Side-chain recognition between a minibinder and a zeta toxin domain-containing protein

The target, a zeta toxin domain-containing protein from Methanosarcinaceae, had the sequence MSRFFKEIFVFAGPNGSGKSTVIKAFLESGACPDEYICPDNLVPVDKKEDPAAYMEAMILAEEQRMENLNCGKSFTFETVLSTESKIDFLKKAKEKGFRITAIYITTCNPRINYERVTIRKKQGGHGVPKDKVYSRYDKSMKLMADVIDLADEAEVYDNSFSYPIQVFEKNEYAEVILLNREQRNRWVDEFITKPLMKKMVLIHEDLTCAETEAARNRD

The starting design, a minibinder of 69 residues, had the sequence MIDKIEELFRKLVKPGNQLYIDVELIIDGIENNGLEPKRALELIIKSYEKQQSKVEATKKELEELAKEA

Folding the sequences together gives this model.
Amino acid sequence: MSRFFKEIFVFAGPNGSGKSTVIKAFLESGACPDEYICPDNLVPVDKKEDPAAYMEAMILAEEQRMENLNCGKSFTFETVLSTESKIDFLKKAKEKGFRITAIYITTCNPRINYERVTIRKKQGGHGVPKDKVYSRYDKSMKLMADVIDLADEAEVYDNSFSYPIQVFEKNEYAEVILLNREQRNRWVDEFITKPLMKKMVLIHEDLTCAETEAARNRD
Amino acid sequence: MIDKIEELFRKLVKPGNQLYIDVELIIDGIENNGLEPKRALELIIKSYEKQQSKVEATKKELEELAKEA
Repeated sequence: MSRFFKEIFVFAGPNGSGKSTVIKAFLESGACPDEYICPDNLVPVDKKEDPAAYMEAMILAEEQRMENLNCGKSFTFETVLSTESKIDFLKKAKEKGFRITAIYITTCNPRINYERVTIRKKQGGHGVPKDKVYSRYDKSMKLMADVIDLADEAEVYDNSFSYPIQVFEKNEYAEVILLNREQRNRWVDEFITKPLMKKMVLIHEDLTCAETEAARNRD
Repeated sequence: MIDKIEELFRKLVKPGNQLYIDVELIIDGIENNGLEPKRALELIIKSYEKQQSKVEATKKELEELAKEA
């Protein structure tokens, strides 16, 4: 039982964005509910590339999420977030009184995602077709602002390089803040800033992070 | 009063959780993504300073709440 409130942490973003590394860090720190629902953990090891086995795992994961929602039980889950169905699920969760935290991880270019998926394929797995990597990247990125708007808190990470860099925060006061200006790319403007402005969201800039980085660069 | 204490409890705990997350991600960057160790140390210090300032701000809120009690 949550001591404070029932909550959901959703980790979202395209295939090959590095979500699993960020999820592991959150789970190990205790920053999110330890009830972690992931379809990949429900697929038998010898059937990881079988579409039917993955479909069954996704159905089972959905059933587990719905059970927790109906029982008021906090949980953590992962999604590519390439369809509206996950937005609809989170809307239902809010109607049931869940607090939602969204952690979105992406890259600045779907070619990065495809290259990372391809590296995993060469290391002993079947890959994701290039057109699906690109289409899911596009669909997921276009839904990011909707999940940010729906969530009570949110964080967005750019994992294009050697370290995931946080570029966005919606804090516990629902203040929307852009972060790490010198490390931000044009995709932040396209998929976060402009869509949120169309939703009439007031956006702030974290001058403390920018000032600290500027001072270090001058020295 | 209890609602306020619960809010401040989360604000007190959250910075420690975030520091842990940041360090884990930075270590992964060294091991797997070519992050230079000197840059990694700078990132750790930056994270520590940011989280410590949040803890200090929450401590001041607790002190103010204690005066009201």

The site combined a helical face of the target, bearing T21, V22, A25, F26, E28 and S29, with a loop bearing S162, Y163 and P164. The binder's first helix lay across both, while its connecting loop and second helix met the target's loop. Further contacts involved F4 and F5 near the target's amino terminus. All structures described here were predicted by computer, and all outcomes were calculated from their interfaces rather than measured. Each round made replacements in the binder and compared the result with the parent sequence, the best design up to that point.

Round 1 combined F9I and D22I in the first helix and gave a poorer predicted binder. Neither original residue had been in consistent contact with the target, and the variant could not be placed with confidence. The replacements may have disturbed the binder's own structure, but the contacts offered no explanation.

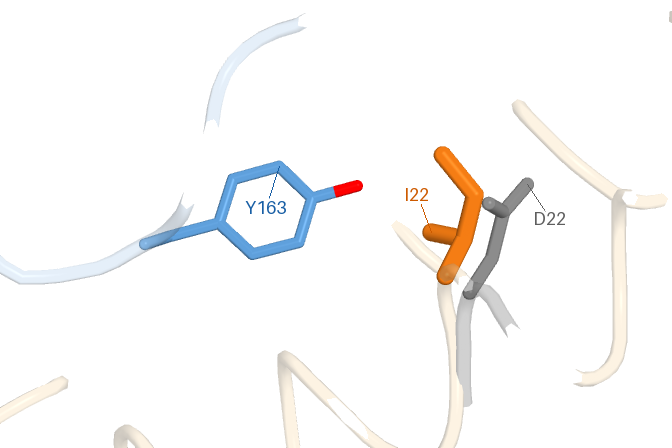
D22I near target Y163, with the variant overlaid on the parent's pose, the old side chain in gray, the new one in orange and target residues in blue. The close-ups each come from a single predicted structure, whose polar contacts are dashed; the text follows the consensus of the predictions, so the two can differ.

In round 2, N33R in the connecting loop was expected to weaken binding. Binder N33 had rested against target S162. The model found no reliable position for the variant, so what the longer, positively charged side chain did there remained unknown.

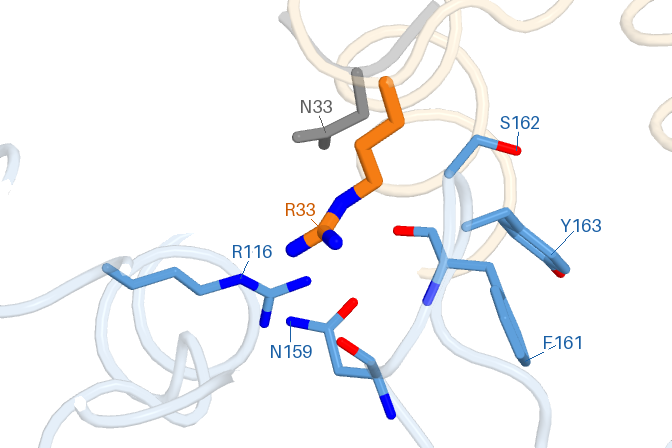
N33R overlaid on the parent's pose, with target R116, N159 and F161 to Y163.

Round 3 paired N17D with R39K, and the result was a poorer predicted binder. Binder N17 had touched target A31, whereas R39, in the second helix, had no lasting target contact. A negative charge beside a small nonpolar residue may have been unfavorable, but the variant's placement was uncertain and the two effects could not be separated.

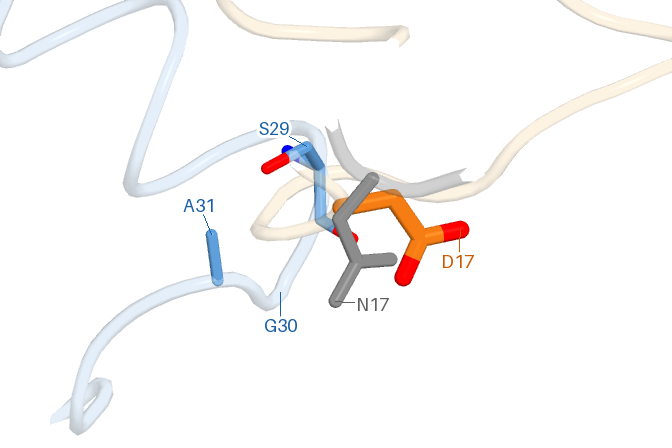
N17D overlaid on the parent's pose, with target S29, G30 and A31.

Round 4 introduced I26L in the first helix, producing a far better predicted binder. Both side chains lay against target Y163, so the large gain came without a new partner. Leucine branches farther from the backbone than isoleucine and is more readily accommodated in a helix, and it may have fitted the aromatic ring better. This variant became the parent sequence.

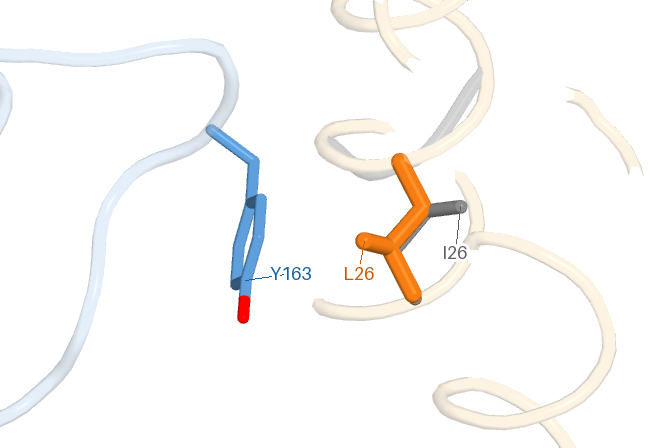
I26L beside target Y163.

With N17Q and N33R together, the design of round 5 was expected to be a much stronger binder. Binder Q17 kept the contact with target A31, reached S29 and hydrogen-bonded to the backbone of G30. Binder R33 stayed against target S162 and added hydrogen bonds to N159, including its backbone, and to the backbone of F161. These gains apparently outweighed the nearby like charge of target R116 and the loss of a salt bridge from binder K14 to target E172. N33R had fared differently in round 2, which suggested that its value depended on L26, Q17 or both. Both replacements were carried forward.

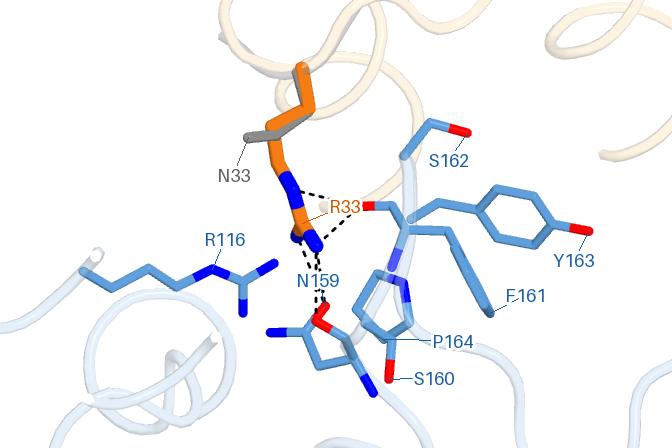
N33R with target R116 and the loop from N159 to P164.

Q17V, in round 6, yielded a poorer predicted binder. Valine still touched target A31 but lost the contact with S29 and the hydrogen bond to G30. The position seemed to reward a polar group with enough reach to meet the target's backbone, and the parent sequence kept its glutamine.

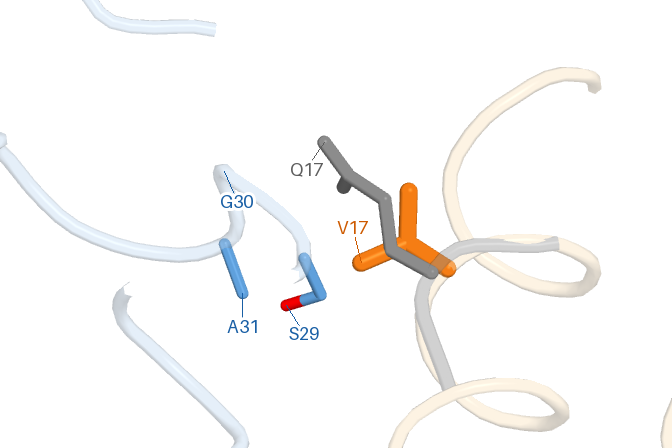
Q17V with target S29, G30 and A31.

Round 7 tested D3Y, which lowered the predicted binding strength. Neither side chain engaged the target steadily, so the contacts did not account for the loss. Acidic residues often stabilize the start of a helix, and removing one may have mattered here.

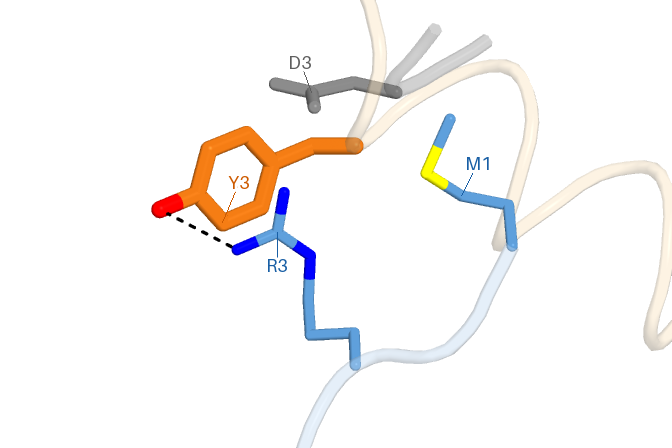
D3Y near target M1 and R3.

The E6D variant of round 8 was expected to be a weaker binder. In the parent sequence, E6 only grazed target S2, while the shorter aspartate lay against target F4. The new contact brought no net benefit, perhaps because a carboxylate is a poor partner for a phenyl ring and aspartate is less suited to a helix.

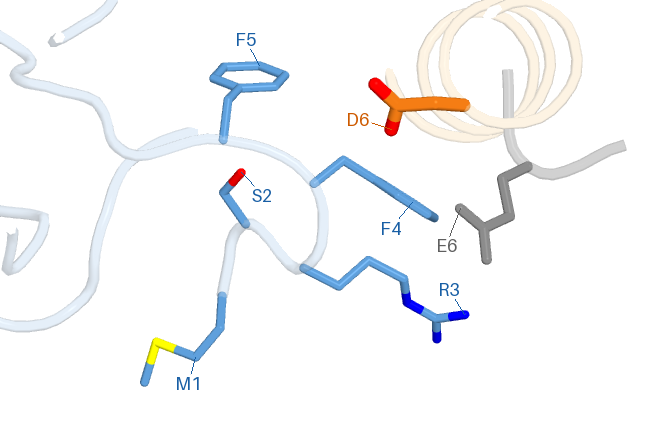
E6D with target residues M1 to F5.

Round 9 joined D3E to L35Y and gave a much poorer predicted binder. Binder position 3 remained without a steady partner, and in the connecting loop tyrosine met target S162 and Y163 just as leucine had. The larger ring may have fitted badly, although unchanged partners could not establish this and D3E might have contributed.

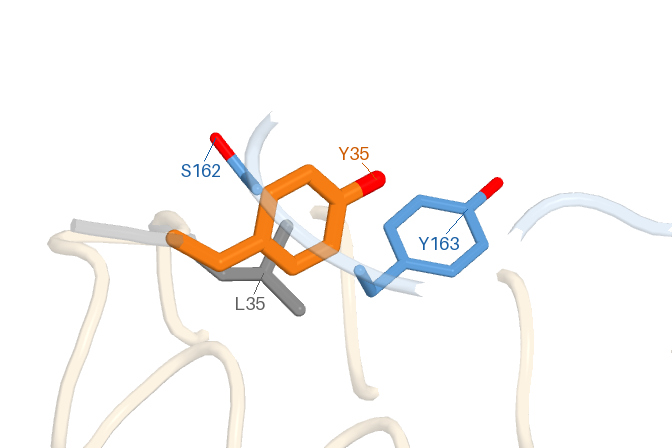
L35Y beside target S162 and Y163.

Round 10 made the reversal R33N, and the design was expected to bind more weakly. Asparagine retained the contact with target S162 but gave up the hydrogen bonds to N159 and F161. This single replacement showed that arginine contributed in this parent sequence, probably because its long side chain could donate hydrogen bonds to the loop, even at the cost of approaching target R116.

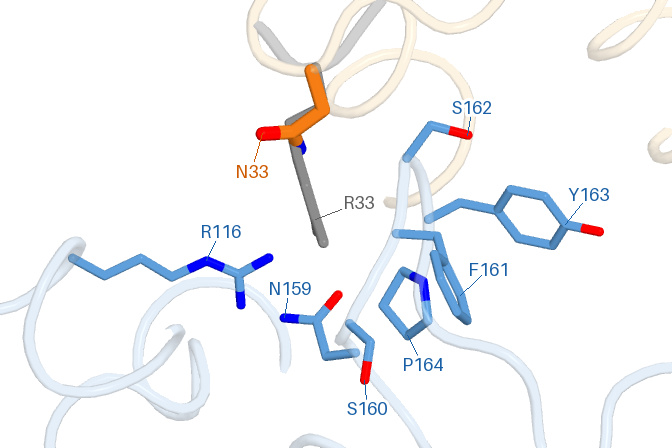
R33N with target R116 and the loop from N159 to P164.

In round 11, D3E with L35I produced a far poorer predicted binder. Binder E3 again found no stable contact, and I35 kept target S162 and Y163 as neighbors. Taken with round 9, this suggested a preference for the shape of leucine at position 35. Both variants carried D3E, however, so that replacement could also have caused the losses.

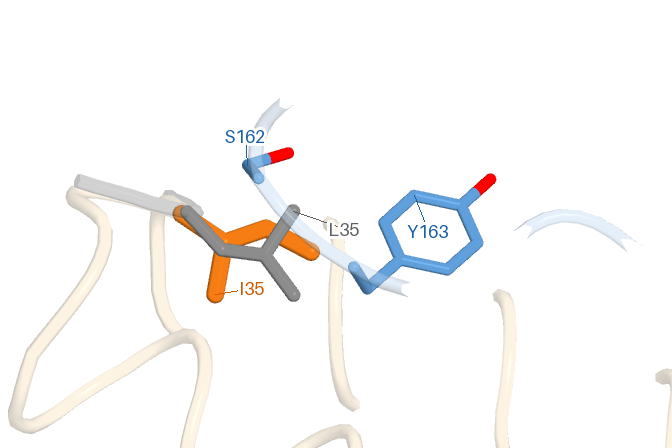
L35I beside target S162 and Y163.

Round 12 brought E24F into the first helix and gave a better predicted binder. Binder E24 had sat close to the like charge of target E28. Phenylalanine removed that pairing and settled against target K24 and A25, where the lysine's hydrocarbon stem and the alanine's methyl group could offer a nonpolar surface. Relief of repulsion and added packing probably both helped, and F24 entered the parent sequence.

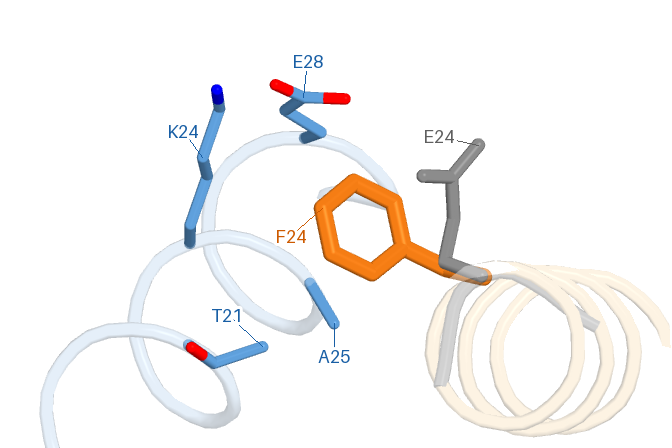
E24F with target T21, K24, A25 and E28.

L26I and L43Y, combined in round 13, made a poorer predicted binder. Both positions still touched target Y163, and new contacts appeared between binder K11 and target Y173 and between binder F24 and target E28. These did not make up for the loss. Undoing the gain of round 4 was a plausible cause, which left the effect of tyrosine in the second helix unresolved.

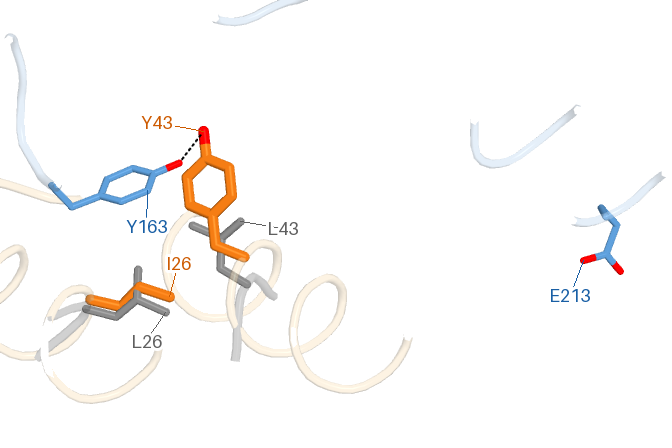
L26I and L43Y with target Y163 and E213.

R10N, in round 14, left predicted binding about the same. Binder R10 had leaned on target F5, and the shorter asparagine had no consistent partner. That peripheral contact appeared to be worth little, and the parent sequence was retained.

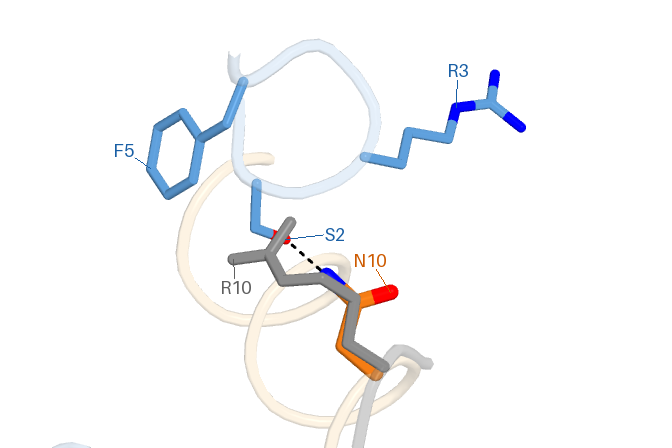
R10N near target S2, R3 and F5.

Round 15 tried K46N in the second helix, with no appreciable change in expected binding. Lysine had only brushed target C209, whereas asparagine formed a hydrogen bond to target R216. An exposed hydrogen bond competes with water, which may explain why it added so little. The replacement was not kept.

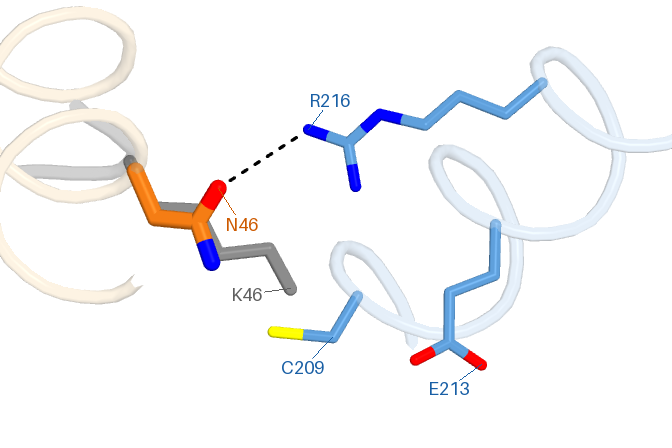
K46N with target C209, E213 and R216.

The I21L and L26E variant of round 16 was expected to be a much weaker binder. Binder I21 had nestled against target A25, F26 and S29, and L26 against target Y163, but the variant had no dependable placement. Putting a charge into the nonpolar contact at position 26 was a likely cause, though the altered branching at position 21 could have shared in it.

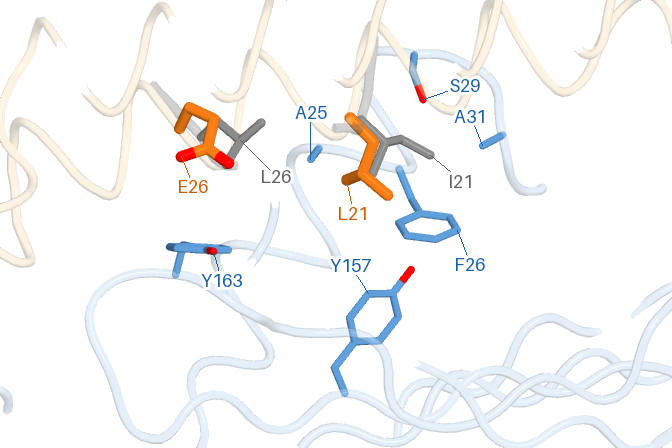
I21L and L26E overlaid on the parent's pose, with target A25, F26, S29, A31, Y157 and Y163.

Round 17 combined I21F with K46I and yielded a far poorer predicted binder. Binder F21 kept target A25 and F26, lost S29 and reached V22 and Y157, while I46 had no steady contact. Elsewhere, binder L25 lost touch with target V22, and binder E6 with target R3. The bulky ring may have displaced its neighbors. The tolerance of position 46 in round 15 also pointed toward I21F, without isolating it.

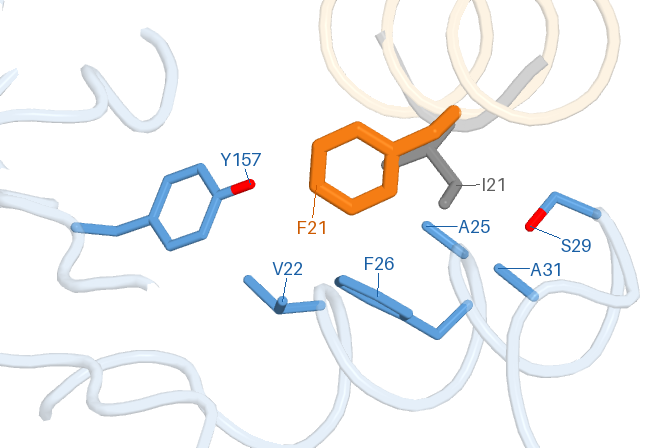
I21F with target V22, A25, F26, S29, A31 and Y157.

In round 18, L25I gave a poorer predicted binder. Binder L25 had spanned target T21, V22, A25 and P164, linking the target's helix to its loop, but isoleucine held only P164. Branching next to the backbone apparently left the side chain unable to cover both surfaces.

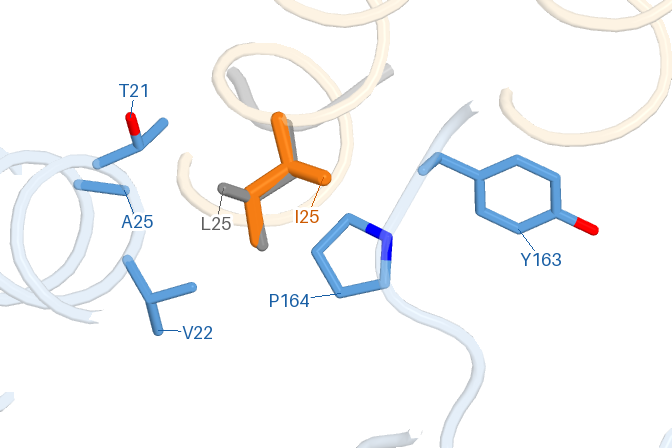
L25I with target T21, V22, A25, Y163 and P164.

The best design overall was that of round 12, carrying N17Q, E24F, I26L and N33R. It had a confidently modelled interface and was expected to be a far stronger binder than the starting design. Its sequence was MIDKIEELFRKLVKPGQQLYIDVFLLIDGIENRGLEPKRALELIIKSYEKQQSKVEATKKELEELAKEA

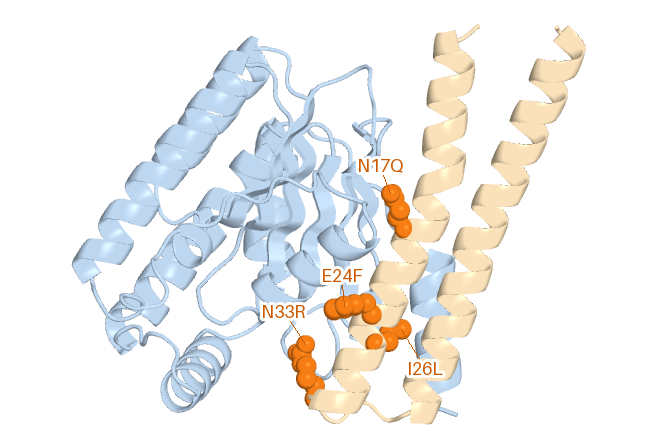
The final complex, with the target in pale blue, the binder in pale orange and the side chains that differ from the start as orange spheres.

The predictions favored a binder with a closely fitted nonpolar center: I21 against target A25 and F26, L25 bridging the target's helix and P164, and L26 against target Y163. Even an exchange between leucine and isoleucine mattered at positions 25 and 26. Binder L35 and L43 also met target Y163, although they and I21 were varied only in paired replacements. Beside this center, phenylalanine at position 24 was preferred to an acid facing target E28.

At the margins, the models favored long polar side chains that reached the target's backbone, with binder Q17 at target G30 and binder R33 at target N159 and F161, the latter only in a suitable sequence context. Binder positions 10 and 46 each tolerated asparagine. The predictions argued against short side chains at positions 17 and 33 and against shortening E6 or replacing D3 with tyrosine. With less certainty, they also disfavored a charge at position 26 and aromatic bulk at positions 21 and 35.